Target, a DUF768 domain-containing protein from an unclassified Bradyrhizobium: MSERVIAFVEQWVTNNVHAGAPAEGEDIQAKSLAQQCRAEALAAGIPAAEIDDEFDDLTAFMSAQIQEANEREEGRS

Starting antibody Fv: VH: QVQLQQSGAELMKPGASVKISCKATGYTFNNYWMAWVKQRPGHGLEWIGEIFVASGETNYNEKFKGKATFTADTSSNTAYMQLSSLTSEDSAVYYCARESPTITGLAYWGQGTTLTVSS VL: DIQMTQTTSSLSASLGDRVTISCRASQDINILLNWYQQKPDGTVKLLIYYAKVLESGVPSRFSGSGSGTDYSLTISNLEQEDIATYFCQQTKSSPYTFGGGTKLEIK

This is the structural model for those sequences.
Amino acid sequence: MSERVIAFVEQWVTNNVHAGAPAEGEDIQAKSLAQQCRAEALAAGIPAAEIDDEFDDLTAFMSAQIQEANEREEGRS
Amino acid sequence: QVQLQQSGAELMKPGASVKISCKATGYTFNNYWMAWVKQRPGHGLEWIGEIFVASGETNYNEKFKGKATFTADTSSNTAYMQLSSLTSEDSAVYYCARESPTITGLAYWGQGTTLTVSS
Amino acid sequence: DIQMTQTTSSLSASLGDRVTISCRASQDINILLNWYQQKPDGTVKLLIYYAKVLESGVPSRFSGSGSGTDYSLTISNLEQEDIATYFCQQTKSSPYTFGGGTKLEIK
């Protein structure tokens, strides 16, 4: 159960969270990504509650993923 | 228990400005988005925008940019919406509503503030 | 902006009836849709999020369905306390627009 939730979210982040997000509106962007991830998980048969059990604050997680993507891109240049 | 208490009804003249307050109790004020919603008779509900209290980040409906300005005072746990250059089109009931942290939904609403703008 | 349309502005029904309220989006909102109940005194309550998930404390006679652009709220076994205006709201894209509302009355 938790293994499939983690795998889903990590794959979703890989496919949907990219470098280049401007600093303005980062809280809005992180909220939007978390919401989209929950909606797509539900469509795939994973209730939002299972994601929230595994990720205490999915929005904060998405914010960190945006930062990681930006840092990787900066390091490659 | 989460509670949003709004300021009382306002009667205003065209051209004036008004500031509506929304005092929050029963939760950690800083950690949530606060939304503002307009309701005119015959026009249903209009989403005005939202503010994330901790960062002060705002997200406005383009229709209300220049009309509405959101602020929050963390020392008093109070969110504010200022409406400027009032016209009769601004006559409505205005709600504050707190967004749920785990879903994008307005789970808790204030009681509403009636604004009447008349000449 | 995403337009939300509730074509039925007013609906009359009898106690015990099953009623369905429709909501259509101008573009795919991928189940990012909420339903709200506004009582005659102005009190607003979130009923459903993600198109079909009941908010805590909402009676099971409420249910939601739909995908893409077409969504609905169903109230089975209608009760007196269900007299209200029902609004849908999309949260796919800012501004998070509402439908025009459907007022439910008892005949």

The heavy chain initially contacted target Gly25, Asp27, Ile28 and Lys31, both chains met Gln35 and Arg38, and the light chain covered Gln36, Ala39 and Leu42. Antibody residues are prefixed H: or L: and numbered sequentially along each chain; unprefixed residues belong to the target. All structures and effects were computed rather than measured and may not reflect real binding.

## Round 1

H:Glu99Leu replaced a CDR-H3 residue salt-bridged to Lys31. With this substitution, predicted affinity fell sharply. No reliable complex was obtained, probably because leucine could not compensate the lysine's charge. The starting design remained the incumbent, the best design so far.

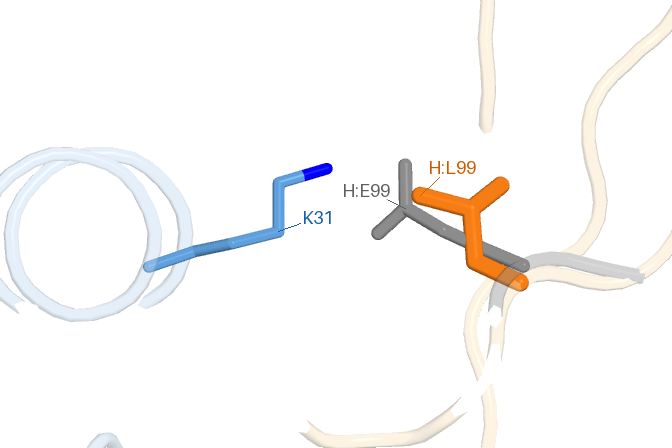
H:Glu99Leu laid onto the earlier pose beside Lys31, with the old side chain gray, the new one orange and the target blue. These views use one predicted model apiece and draw its polar contacts as dashes; only those that persist from model to model count as bonds in the text.

## Round 2

H:Thr102Arg and H:Ile103Gly altered CDR-H3, where the threonine's backbone hydrogen-bonded to Arg38 and the isoleucine had no stable contact. For this variant, the modelled interface bound better, and it became the incumbent. H:Arg102 kept the hydrogen bond and reached Asp52, while H:Gly103 made no lasting contact. A long, basic side chain plausibly suited the acidic neighbor, although neither substitution was isolated.

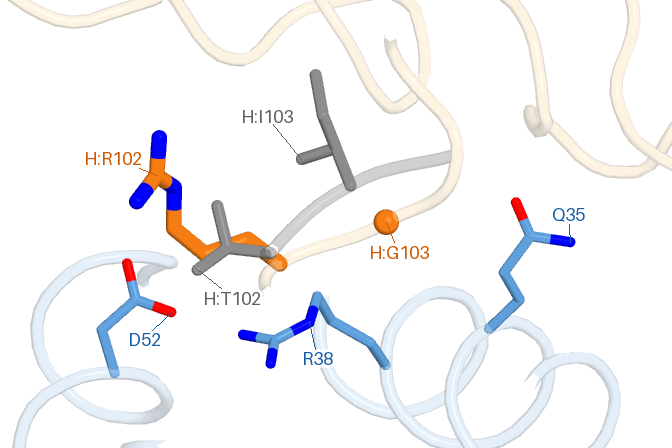
H:Thr102Arg and H:Ile103Gly with Gln35, Arg38 and Asp52.

## Round 3

H:Asn59Tyr changed a CDR-H2 contact with Ile28, and L:Ile31Thr a CDR-L1 contact with Ala39 and Leu42. The pair greatly weakened predicted binding and was discarded. The variant could not be placed with confidence; crowding by tyrosine or lost hydrophobic contact with threonine could have been responsible.

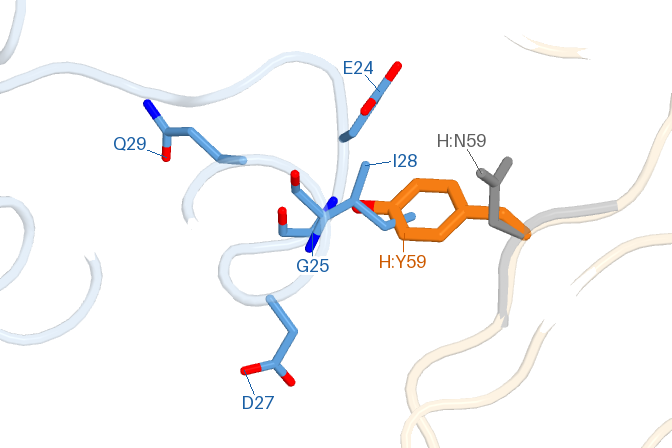
H:Asn59Tyr laid onto the earlier pose near Gly25, Asp27 and Ile28.

## Round 4

H:Glu50Gln, H:Phe52Trp, H:Arg102Lys and L:Leu32Gly were combined. The original residues, respectively, salt-bridged Lys31, lay against Asp27, contacted Arg38 and Asp52, and covered Gln35 and Ala39. With these substitutions, computed affinity dropped steeply, and the incumbent stood. The binding geometry was uncertain, and loss of the Lys31 salt bridge was only one possible cause.

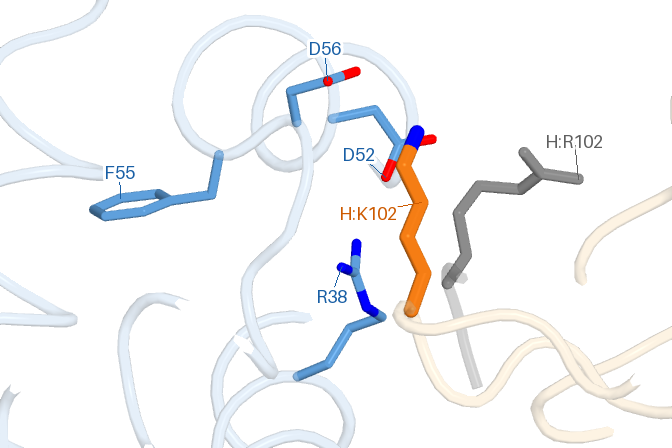
H:Arg102Lys laid onto the earlier pose near Arg38, Asp52 and Asp56.

## Round 5

H:Glu57Val replaced a CDR-H2 glutamate that hydrogen-bonded to the backbone of Gly25, Asp27 and Ile28, despite the nearby negative charge of Asp27. For this variant, the modelled interface bound far worse, and it was rejected. Valine still touched Asp27 and Ile28 but could not form those bonds. H:Phe52 and H:Ser55 also lost Asp27, and H:Trp33 lost Ile28, suggesting that the glutamate anchored this whole region.

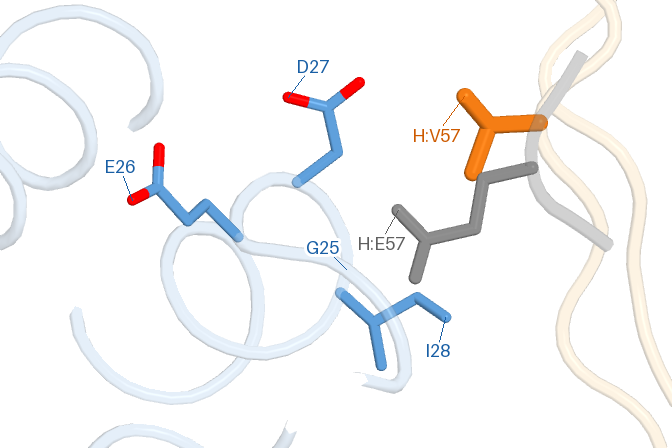
H:Glu57Val with Gly25, Glu26, Asp27 and Ile28.

## Round 6

L:Tyr49Lys altered a framework residue that only grazed Asp52. It severely weakened predicted binding and was not retained. No dependable pose emerged, a result that so marginal a contact did not explain.

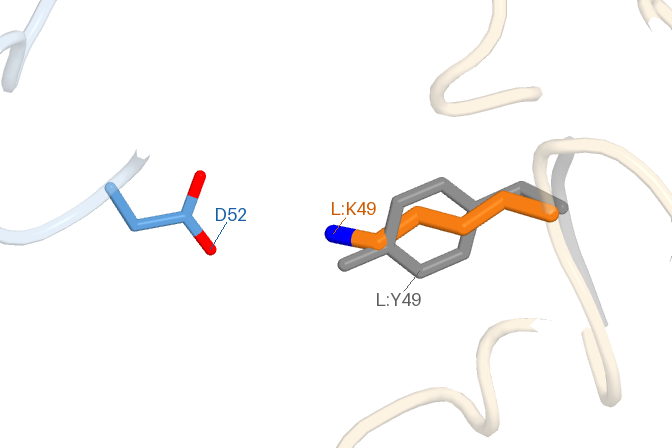
L:Tyr49Lys laid onto the earlier pose near Asp52.

## Round 7

H:Gly103Pro changed a residue without stable contacts, and L:Leu32Pro one resting on Gln35 and Ala39. With both prolines, predicted affinity fell sharply, and the incumbent was kept. The complex was poorly defined. Proline may have distorted CDR-L1 or removed useful packing there, but the two effects were not separated.

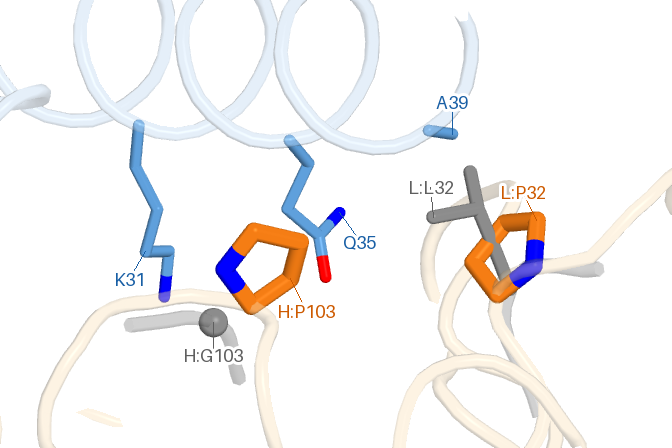
L:Leu32Pro and H:Gly103Pro laid onto the earlier pose with Lys31, Gln35 and Ala39.

## Round 8

H:Thr58Val replaced a CDR-H2 residue in marginal contact with Ile28. For this variant, the modelled interface bound about as well as before, and the threonine was kept. Valine made no persistent contact, consistent with a peripheral position.

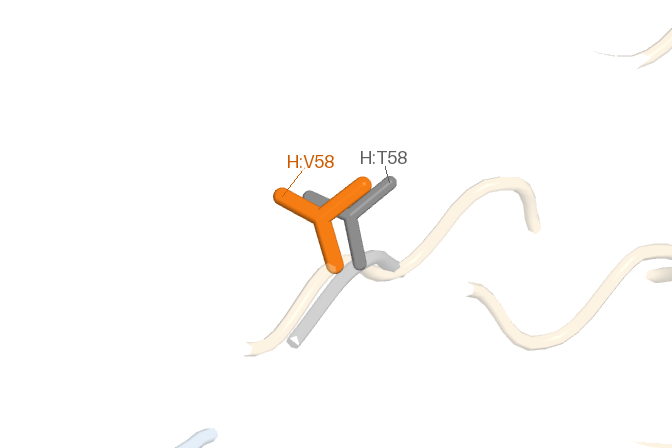
H:Thr58Val, with no target residue close enough to be drawn.

## Round 9

H:Glu57Pro replaced the glutamate bonded to the backbone of Gly25, Asp27 and Ile28, while H:Gly103Asp changed the noncontacting glycine. Together they greatly weakened predicted binding and were dropped. H:Asp103 reached Gln35, but H:Pro57 scarcely met Asp27, which H:Phe52 and H:Ser55 again released. The resemblance to round 5 implicated the missing glutamate.

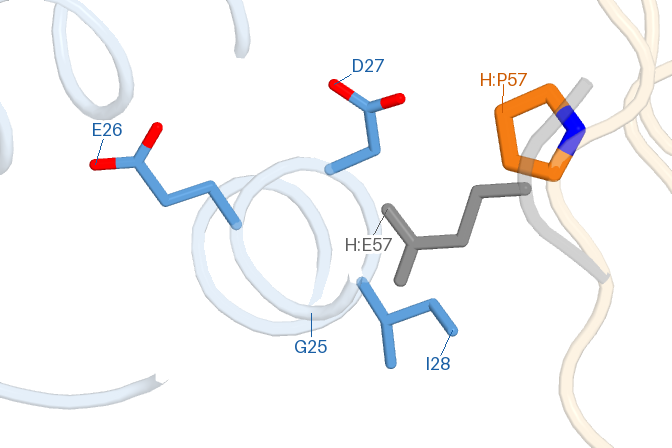
H:Glu57Pro with Gly25, Glu26, Asp27 and Ile28.

## Round 10

H:Glu57Lys and H:Glu99Asp altered the backbone-binding glutamate and a partner of Lys31. They were accompanied by L:Asn30Gly, at a residue skimming Ala39, and L:Leu32Ile, at one covering Gln35 and Ala39. With this set, computed affinity fell steeply, leaving the incumbent in place. No convincing pose was found. Lysine could not accept the glutamate's hydrogen bonds, and aspartate may have been too short for Lys31, though neither was tested alone.

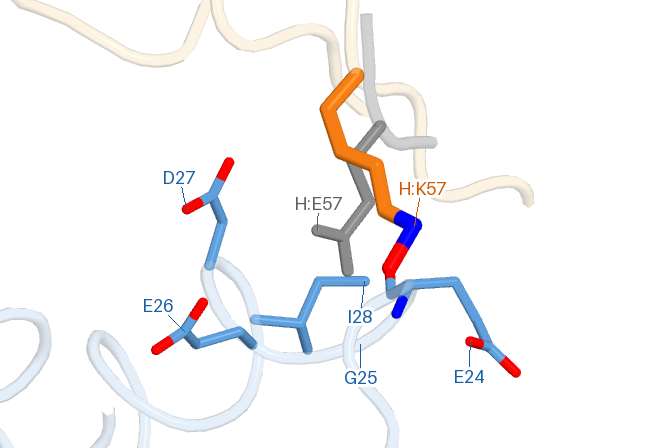
H:Glu57Lys with Gly25, Asp27 and Ile28.

## Round 11

H:Asn59Leu replaced the asparagine lying against Ile28. For this variant, the modelled interface bound worse, and it was set aside. Leucine also packed against Ile28, so the contacts offered no clear explanation.

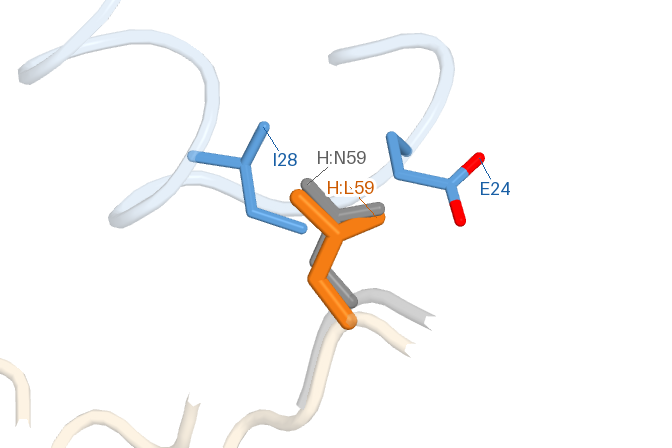
H:Asn59Leu with Glu24 and Ile28.

## Round 12

L:Ile31Phe enlarged the side chain contacting Ala39 and Leu42. It strongly weakened predicted binding and was rejected. The variant had no reliable placement, possibly because this patch required the shape of isoleucine as well as its hydrophobicity.

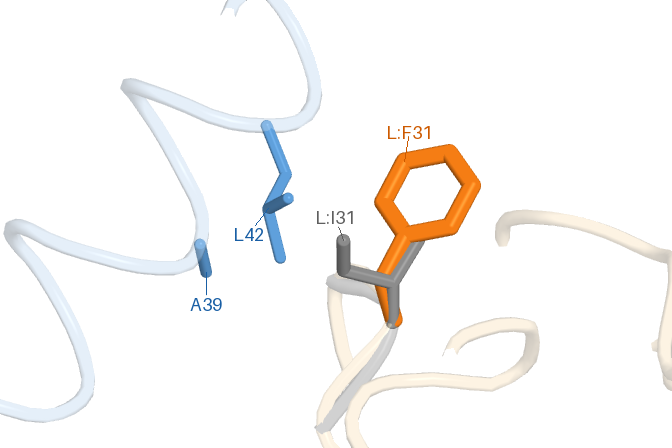
L:Ile31Phe laid onto the earlier pose with Ala39 and Leu42.

## Round 13

H:Pro101Ile replaced a CDR-H3 proline that brushed Arg38. With this substitution, predicted affinity rose, and the variant became the incumbent. Isoleucine packed against Asp57 in a target loop. The added contact, perhaps aided by a less constrained backbone, probably accounted for the gain.

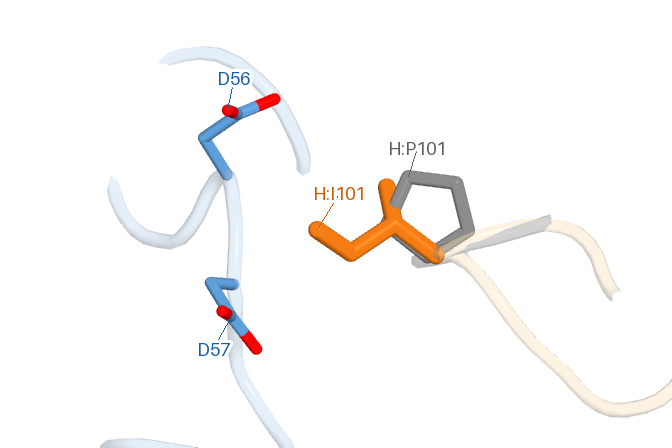
H:Pro101Ile with Asp56 and Asp57.

## Round 14

H:Phe52Tyr added a hydroxyl to the CDR-H2 ring resting on Asp27. For this variant, the modelled interface bound essentially no differently, and the incumbent was retained. Tyrosine made the same contact, suggesting that the hydroxyl contributed little.

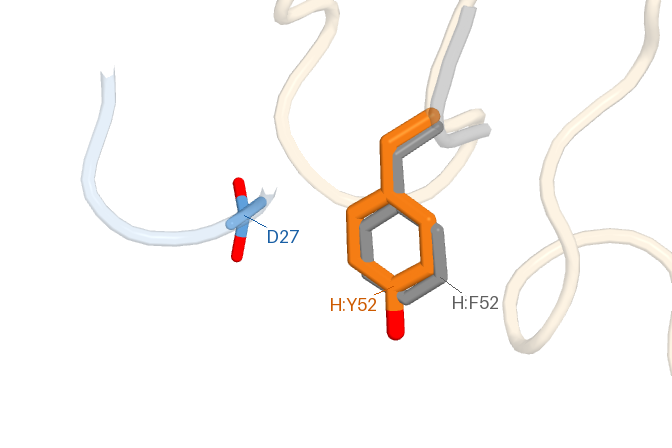
H:Phe52Tyr with Asp27.

## Round 15

H:Glu50Asp, H:Phe52Lys, H:Thr104Glu and L:Leu32Phe were introduced together. These positions had, respectively, salt-bridged Lys31, contacted Asp27, hydrogen-bonded to Gln35 while touching Lys31, and covered Gln35 and Ala39. The combination severely weakened predicted binding and was discarded. No trustworthy complex resulted; bulkier residues may have crowded Gln35, but no single cause could be assigned.

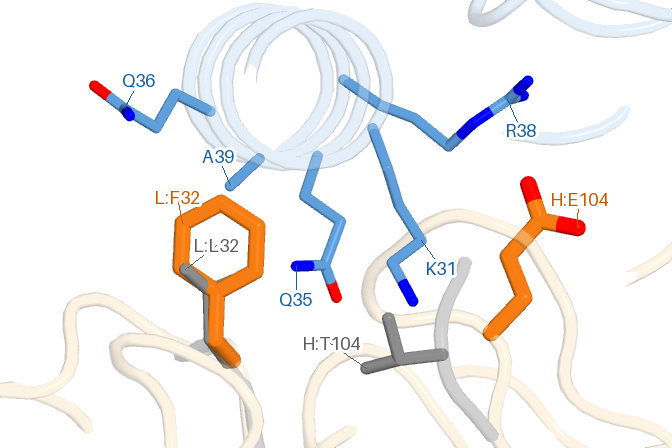
H:Thr104Glu and L:Leu32Phe laid onto the earlier pose near Lys31, Gln35 and Ala39.

## Round 16

H:Phe52Tyr, H:Arg102Gln, H:Gly103Pro and L:Tyr49Gly were combined. In the incumbent, H:Phe52 rested on Asp27, while H:Arg102 contacted Arg38 and now salt-bridged Asp52 and Asp56. H:Gly103 grazed Gln35, and L:Tyr49 had no stable contact. With these substitutions, predicted affinity rose, and all four were retained.

H:Gln102 hydrogen-bonded to Asp52 and to the backbone of Phe55, Asp56 and Leu58, and H:Pro103 packed against Lys31, Ala34 and Gln35. H:Tyr52 stayed on Asp27, and L:Gly49 made no lasting contact. The amide, both donor and acceptor, plausibly suited the exposed backbone, while proline filled space along the helix, but neither was isolated. Tolerance of H:Pro103 also pointed to L:Leu32Pro as the likelier liability in round 7.

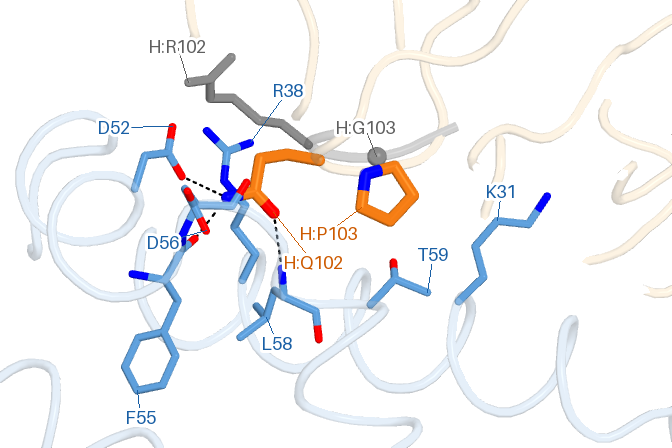
H:Arg102Gln and H:Gly103Pro with Lys31, Arg38, Asp52, Phe55, Asp56 and Leu58.

## Final design

Round 16 gave the best design overall: VH: QVQLQQSGAELMKPGASVKISCKATGYTFNNYWMAWVKQRPGHGLEWIGEIYVASGETNYNEKFKGKATFTADTSSNTAYMQLSSLTSEDSAVYYCARESIQPTGLAYWGQGTTLTVSS VL: DIQMTQTTSSLSASLGDRVTISCRASQDINILLNWYQQKPDGTVKLLIGYAKVLESGVPSRFSGSGSGTDYSLTISNLEQEDIATYFCQQTKSSPYTFGGGTKLEIK

It differed from the start by H:Phe52Tyr, H:Pro101Ile, H:Thr102Gln, H:Ile103Pro and L:Tyr49Gly. Its interface was confidently modelled, and it was predicted to bind far better than the starting Fv.

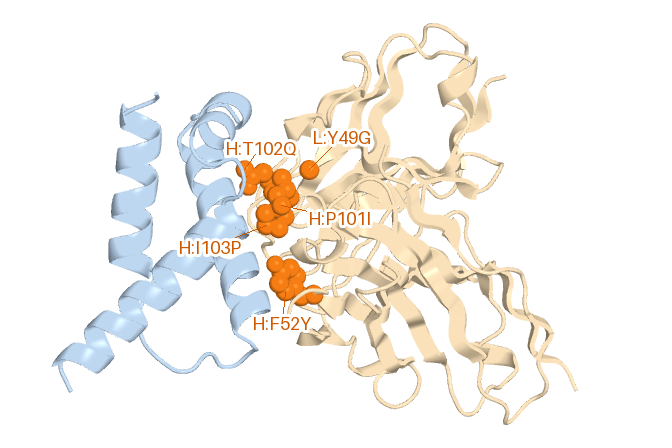
The final complex, with the target pale blue, the binder pale orange and side chains differing from the start as orange spheres.

The predictions favored keeping glutamates at H:50 and H:99 around Lys31, and at H:57 against the backbone of Gly25, Asp27 and Ile28, supported by H:Trp33, H:Ser55 and a phenylalanine or tyrosine at H:52. They also favored retaining H:Thr104 and L:Thr91 as hydrogen-bond partners for Gln35, with L:Ile31, L:Leu32 and L:Tyr50 covering the patch around Ala39 and Leu42. Every gain involved CDR-H3, where the preferred combination was isoleucine at H:101 against Asp57, glutamine at H:102 bonding to Asp52 and the nearby backbone, and proline at H:103 against the helix. The models argued against hydrophobic replacements at H:57, H:59 or H:99, phenylalanine at L:31 and lysine at L:49. Every variant altering H:Glu50 or L:Leu32 also fared poorly, although always alongside other substitutions.